User: The target is the CRISPR-associated endoribonuclease Cas2 from Caldithrix abyssi DSM 13497.

Target sequence: MSHWLVLYDIRDAKRLRRVAKTIQNYGTRAQKSVFELEVEAEQISKLRKEIQKIIADEDYVVYFNLCEADWQKREKYGKGRYDEEPNEEYYIY

Starting nanobody, numbered sequentially like the target: EVQLQESGGGLVQAGGSLRLSCAASGSISGINIAGWYRQAPGKQREVVAVILSNGATWYVDSVKGRFTISRDNAKNTVYLQMNSLKPEDTAVYYCNVQRFRGGYTEEWGKGTLVTVSS

Modelled complex:
Amino acid sequence: MSHWLVLYDIRDAKRLRRVAKTIQNYGTRAQKSVFELEVEAEQISKLRKEIQKIIADEDYVVYFNLCEADWQKREKYGKGRYDEEPNEEYYIY
Amino acid sequence: EVQLQESGGGLVQAGGSLRLSCAASGSISGINIAGWYRQAPGKQREVVAVILSNGATWYVDSVKGRFTISRDNAKNTVYLQMNSLKPEDTAVYYCNVQRFRGGYTEEWGKGTLVTVSS
Repeated sequence: MSHWLVLYDIRDAKRLRRVAKTIQNYGTRAQKSVFELEVEAEQISKLRKEIQKIIADEDYVVYFNLCEADWQKREKYGKGRYDEEPNEEYYIY
Repeated sequence: EVQLQESGGGLVQAGGSLRLSCAASGSISGINIAGWYRQAPGKQREVVAVILSNGATWYVDSVKGRFTISRDNAKNTVYLQMNSLKPEDTAVYYCNVQRFRGGYTEEWGKGTLVTVSS
């Protein structure tokens, strides 16, 4: 069980509603575009897959593991990444 | 490449205030996430506050209500207003910015020391 921070900027109203509704199944809104989650690693993996199906090239979602003592591992889970970049936008798993 | 330089640290009595500044050598208008992190002696670096390009903010519980993050794109500067400082806030404070468009980049400042005496 780990404490996660999920931050996002979604540029479309319909996608924004779907992203927020999806994250709400896993945690609590801390404020606009920010959720805090208390979940297992498997739940984060499931969430990232669900969010990937919703977001577009212009959106970003970042996952910070607040329990991670090595903040560089935070980058592996929570950084936006341009993995496959057709429009120079970032995707975050 | 953007270089970041923090300033505003120093020695302050408990209960006092400081404002940290993080000046960027170039435009920060494309920055998606800016933040402040801190590292106390013998401890791991921890996130203190972040601000997103859409204006949303987040704070670690230990600083909520005392610290405020902000940014001024015209001045290419990120700020951390620290009020009601405690000895436990003593650390080196680092500025961080992340940009996702045009390829991922992340930049760190060199840090500024904040010492809070009792």

Advisor: Every structure and change in binding here is a computational prediction, unconfirmed by measurement.

User: The first trial is N54F+R99Q. The binder's N54, in CDR2, hydrogen-bonds to the target's S33 and Y8 backbone and rests against D9. R99, in CDR3, grazes target Y90. Predicted verdict?

Advisor: Strongly detrimental, with no reliable pose, so the starting design remains the incumbent. Phenylalanine cannot make asparagine's side-chain hydrogen bonds, a plausible cause, though R99Q may contribute.

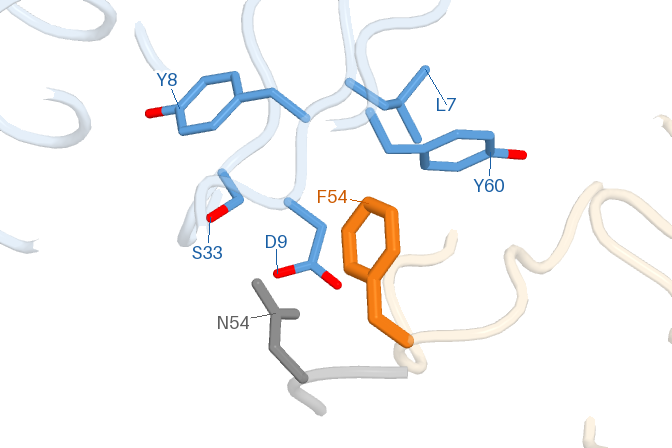
N54F beside target Y8, D9 and S33, with the old side chain gray, the new one orange and target residues blue. These views use one predicted model apiece and draw its polar contacts as dashes; the text goes by what most predictions agree on, which may be fewer bonds.

User: Take F100I+Y104W in CDR3. F100 lies against target Y60, V62, Y90 and I92, while Y104 has no steady partner. Would this variant be expected to lose grip?

Advisor: No, its predicted grip stays about the same, and the incumbent stands. I100 keeps only Y60 and V62, and W104 meets target Y77. The changes may offset each other, or both may matter little.

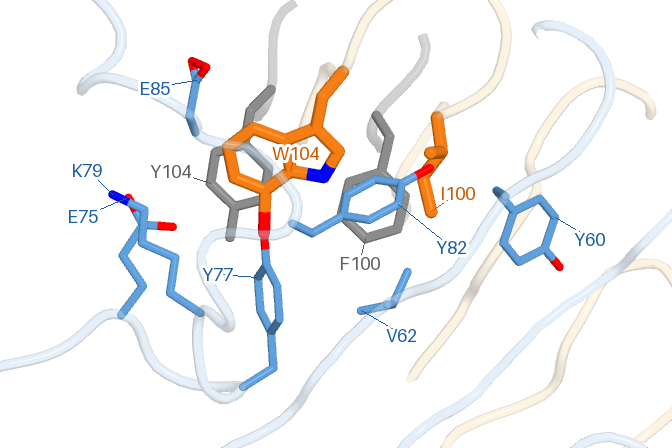
F100I+Y104W with target Y60, V62 and Y77.

User: True or false: Y104F alone, at that unengaged position, changes predicted binding very little.

Advisor: True, so it is not kept. F104 only brushes target Y90, and the lost hydroxyl had no steady contact to give up.

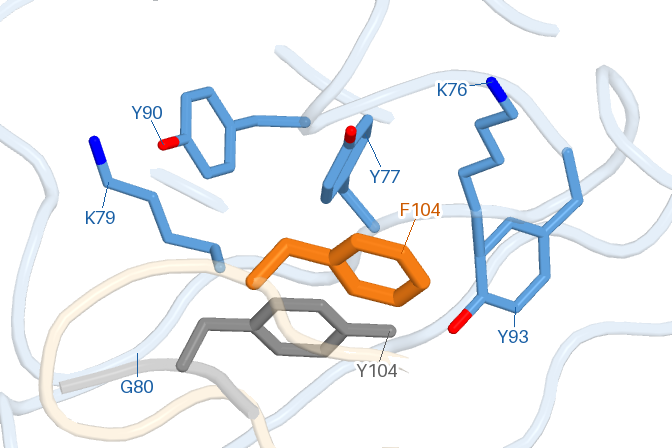
Y104F near target K76, Y77 and Y90.

User: Does Y104D, swapping the same free ring for an acid, weaken or strengthen predicted binding?

Advisor: Neither, and the incumbent stays. D104 forms a salt bridge with target K76, but an exposed ion pair may barely repay the cost of shedding water.

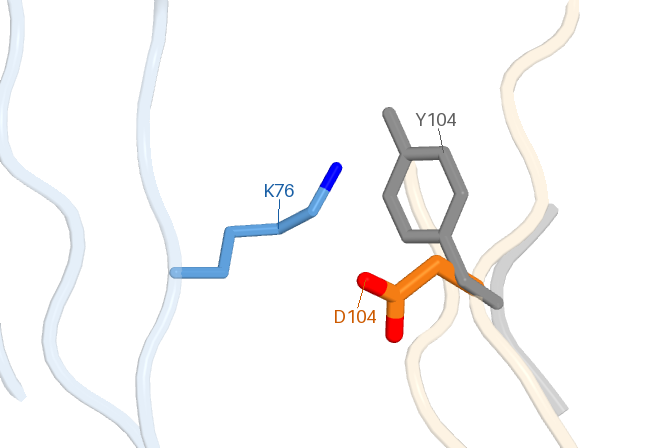
Y104D and target K76, with the old binder overlaid on the new pose.

User: What is the computed verdict on R99I? The binder's R99 makes only that glancing contact with target Y90.

Advisor: Detrimental, and no dependable pose emerges. So faint a contact does not explain the loss. Arginine might instead support the shape of CDR3.

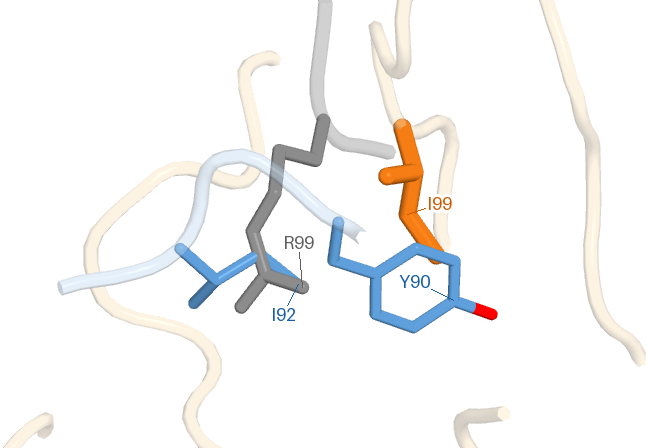
R99I near target Y90 and I92.

User: In CDR3, R101 forms a salt bridge with target E89, and G102 skims target E85 and E88. Would R101K+G102S loosen the modelled grip?

Advisor: No, it holds about level, and the incumbent remains. The pose shifts and neither new residue finds a steady partner, which suggests the salt bridge is dispensable.

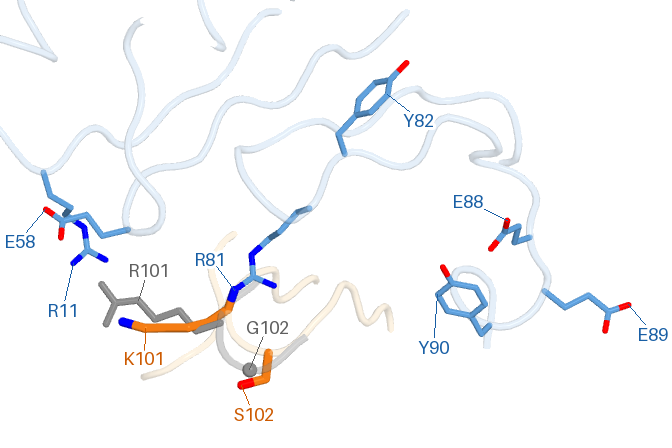
R101K+G102S near target E88 and E89.

User: The binder's V50, in CDR2, just reaches target L7, and E106, in CDR3, pairs with R74 on a target helix. True or false: V50T+E106W has little predicted effect.

Advisor: False; predicted binding deteriorates, and the pose becomes uncertain. Threonine puts a hydroxyl near a hydrophobic leucine, while tryptophan removes a charge pair. Either could be responsible.

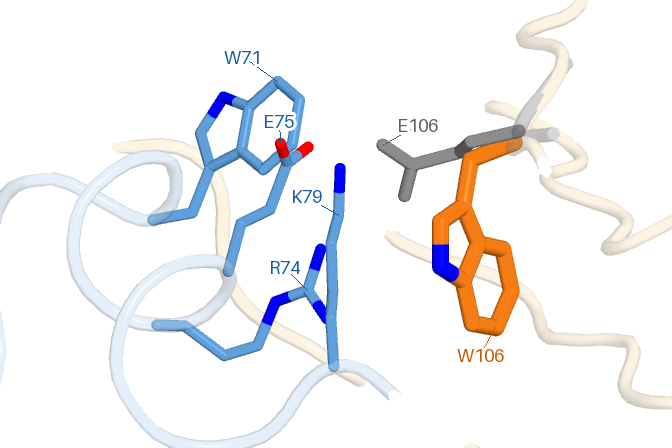
E106W near target W71 and R74, overlaid on the incumbent's pose.

User: T57, in CDR2, lightly touches target Q31 and V34, and T105, in CDR3, has no steady contact. Does T57I+T105S weaken or strengthen modelled binding?

Advisor: Neither; it is steady, and the edits are dropped. I57 hydrogen-bonds to Q31 through its backbone, which needs no particular side chain, and S105 stays unengaged.

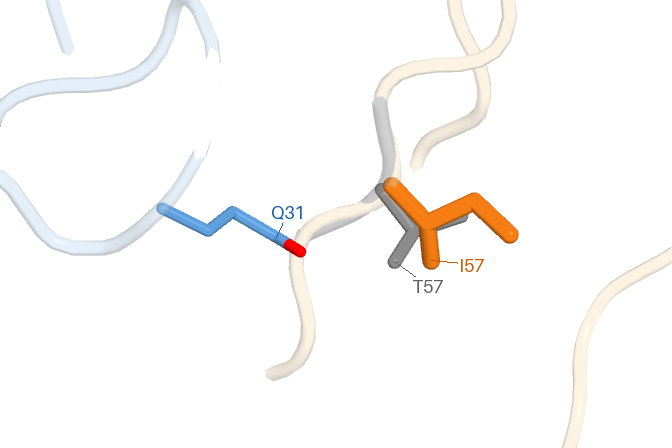
T57I beside target Q31.

User: L52, in CDR2, sits against L7 and Y8 on a target strand. Predicted verdict on L52W?

Advisor: Strongly detrimental, leaving no trustworthy pose. Leucine probably fits a tight spot that cannot accommodate the much larger indole ring.

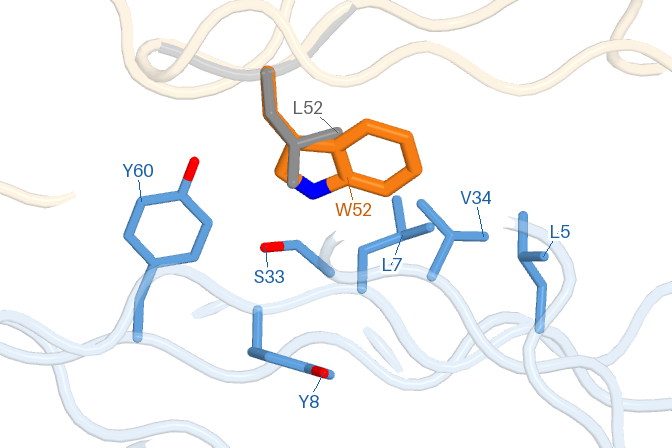
L52W by target L7 and Y8, overlaid on the incumbent's pose.

User: The binder's S53, in CDR2, hydrogen-bonds to target D9 and Y60, and G102 skims target E85 and E88. Would S53Y+G102R be predicted to lose grip?

Advisor: Yes, by a wide margin, with no settled pose. Tyrosine probably cannot place its hydroxyl where the short serine does, although G102R may share the blame.

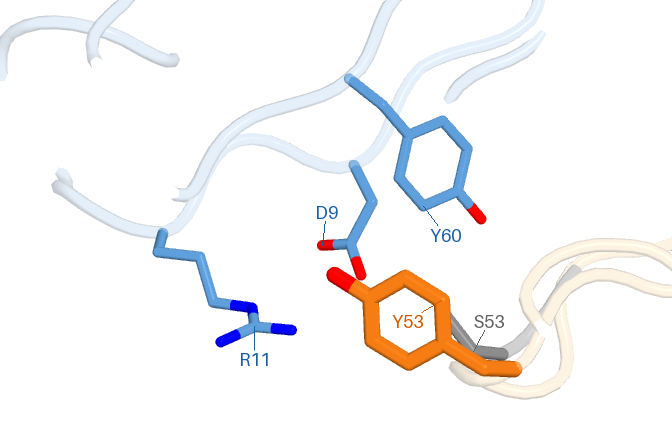
S53Y near target D9 and Y60, overlaid on the incumbent's pose.

User: True or false: L52Y, again replacing the leucine against target L7 and Y8, changes computed binding very little.

Advisor: False; computed binding deteriorates sharply and no convincing pose remains. Two aromatic replacements have now failed on their own, suggesting that this site needs leucine's compact, nonpolar shape.

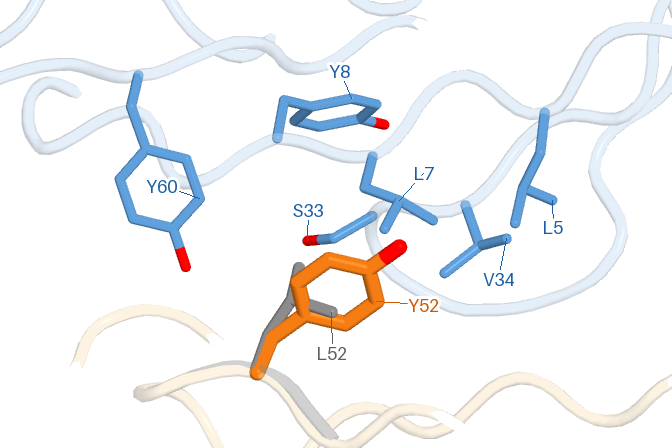
L52Y by target L7 and Y8, overlaid on the incumbent's pose.

User: I33, in CDR1, leans on target Y60 and V62, and the binder's S53 bonds to target D9 and Y60. Does I33A+S53G weaken or strengthen predicted binding?

Advisor: It weakens it greatly, and the pose is unresolved. Losing hydrophobic bulk and a hydroxyl together probably undermines the hold around Y60, but their shares cannot be separated.

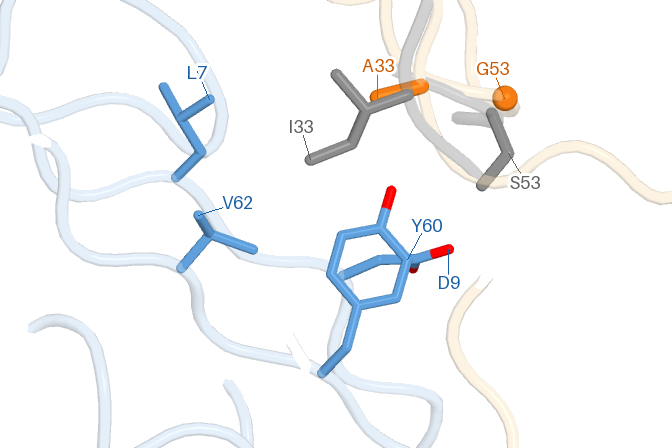
I33A+S53G near target D9, Y60 and V62, overlaid on the incumbent's pose.

User: N32, in CDR1, rests on target Y60 and hydrogen-bonds to it through the backbone, while the binder's Y104 has no steady partner. Computed verdict on N32K+Y104F?

Advisor: Detrimental, without a reliable pose. Y104F alone is neutral, so suspicion falls on N32K. A long, charged lysine may sit poorly against Y60.

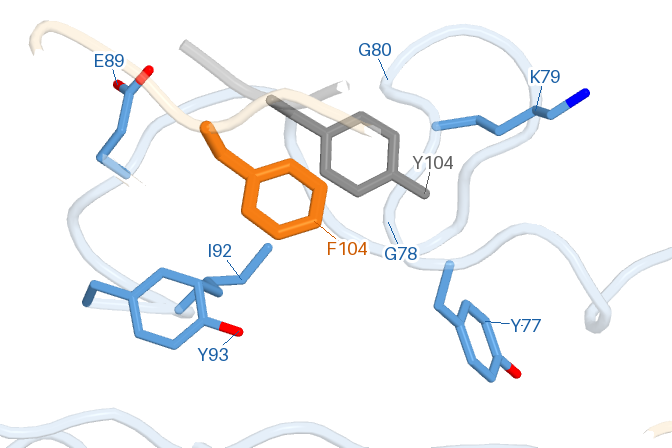
Y104F near target Y77, I92 and Y93.

User: Would N54L+G102L loosen the predicted grip? The binder's N54 engages target Y8, D9 and S33, and G102 grazes target E85 and E88.

Advisor: Yes, it loosens, and the pose is again doubtful. Leucine is close to asparagine in size but lacks its hydrogen-bonding amide. That fits the earlier result with N54F, though neither trial changes position 54 alone.

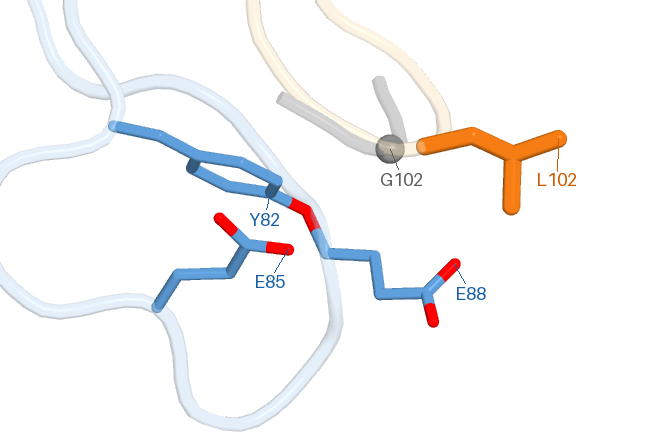
G102L near target E85 and E88, overlaid on the incumbent's pose.

User: The binder's V50 just reaches target L7, and R101 has its salt bridge to target E89. True or false: V50I+R101N changes predicted binding very little.

Advisor: False; predicted binding improves, and this becomes the incumbent. I50 nestles against target L7 and F64, while N101 has no steady contact. Isoleucine's extra carbon plausibly fills a hydrophobic gap, but neither edit is tested alone.

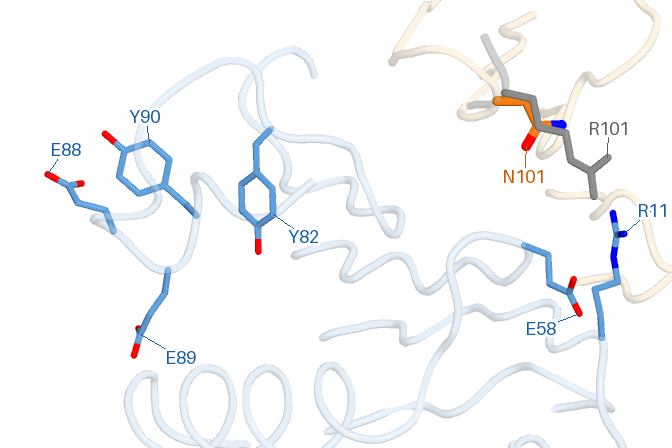
R101N near target E88, E89 and Y90.

User: In the new incumbent, Y104 brushes target K76. Does Y104F now weaken or strengthen modelled binding?

Advisor: Neither, so it is not adopted. F104 lies against target Y93. Its changing partners suggest that this position has no fixed pocket.

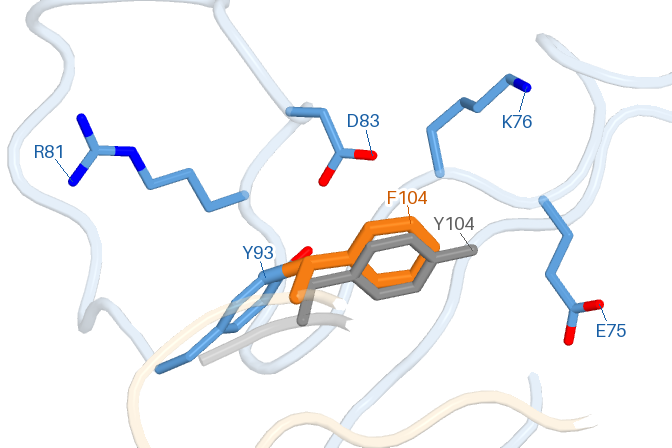
Y104F near target K76 and Y93.

User: In CDR2, L52 sits against target L7 and Y8, and W58 covers target L5, V34 and L66 while hydrogen-bonding to E36. Predicted verdict on L52Q+W58T?

Advisor: Strongly detrimental, with no credible pose. Glutamine brings a polar group to a nonpolar contact, and threonine is too small to replace tryptophan's broad face. Either change or both could cause the loss.

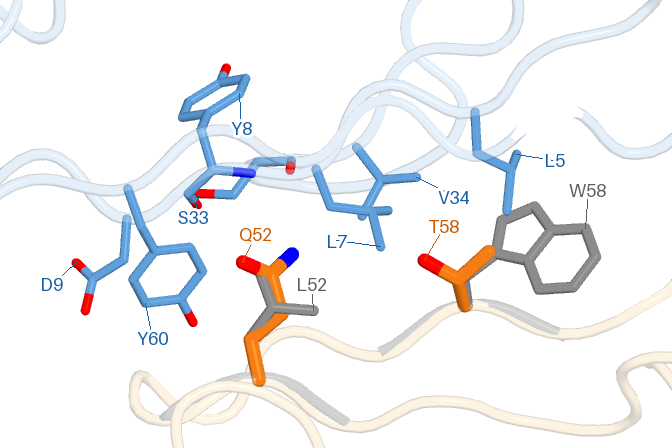
L52Q+W58T near target L5, L7, Y8 and V34, overlaid on the incumbent's pose.

User: The binder's I33 leans on target Y60 and V62, and Y104 brushes target K76. Would I33V+Y104F be expected to lose grip?

Advisor: No, its predicted grip tightens, and both edits enter the incumbent. V33 only grazes Y60 and V62, while F104 settles against K76. Y104F alone is neutral on the same background, which points to I33V or the combination. The contacts do not explain why a smaller residue would help.

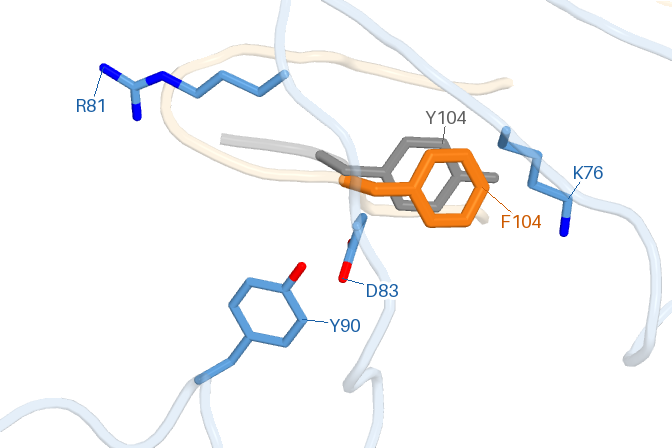
Y104F beside target K76, R81 and D83.

User: The binder's F100 now touches target Y60, V62, Y77 and G78. True or false: F100I changes computed binding very little.

Advisor: False; computed binding improves, and the edit is kept. I100 retains only Y60 and V62. Elsewhere, the binder's N101 gains a hydrogen bond to the backbone of target D59, and framework Y37 loses contact with target W71. The smaller side chain may let CDR3 settle differently. F100I+Y104W is neutral on the starting design, so the benefit seems to depend on context.

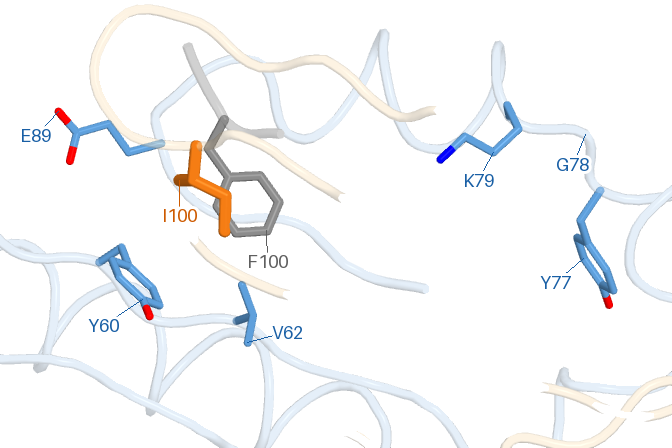
F100I near target Y60, V62, Y77 and G78.

User: Which design is best overall?

Advisor: The one carrying I33V+V50I+F100I+R101N+Y104F. It is predicted to bind far better than the start, though confidence in its modelled interface is only moderate.

Its sequence is: EVQLQESGGGLVQAGGSLRLSCAASGSISGINVAGWYRQAPGKQREVVAIILSNGATWYVDSVKGRFTISRDNAKNTVYLQMNSLKPEDTAVYYCNVQRINGGFTEEWGKGTLVTVSS

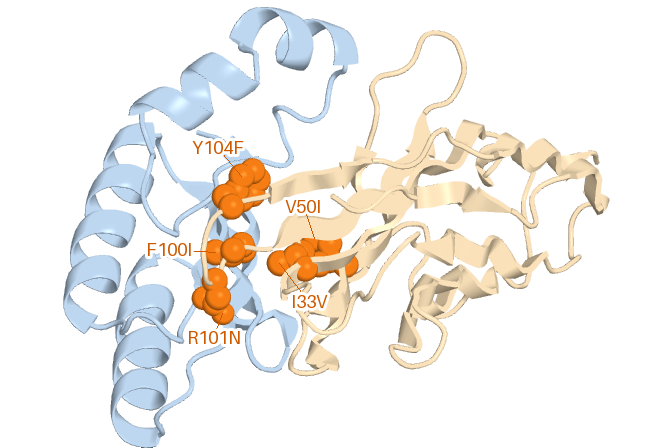
The final complex, with the target pale blue, the binder pale orange and side chains that differ from the start as orange spheres.

User: What does this target want from a binder?

Advisor: The predictions favor well-fitted hydrophobic side chains across the target's strands. CDR2 carries much of this, with I50 against target L7 and F64, L52 against L7 and Y8, and W58 over L5, V34 and L66 with a hydrogen bond to E36. From CDR3, I100 covers target Y60 and V62, where a modest valine suffices at binder position 33.

They also favor small polar residues around that patch. The binder's N32 and S53 hydrogen-bond to target Y60, N54 to the Y8 backbone and N101 to the D59 backbone. Salt bridges to target E89 or K76 show no clear benefit, and binder position 104 accepts varied chemistry.

The clearest things to avoid are aromatic rings at binder position 52 and isoleucine in place of R99. On weaker evidence from paired edits, the predictions also disfavor lysine at 32, a polar residue at 50 or 52, replacing S53 or E106, hydrophobic residues at 54, and shrinking W58.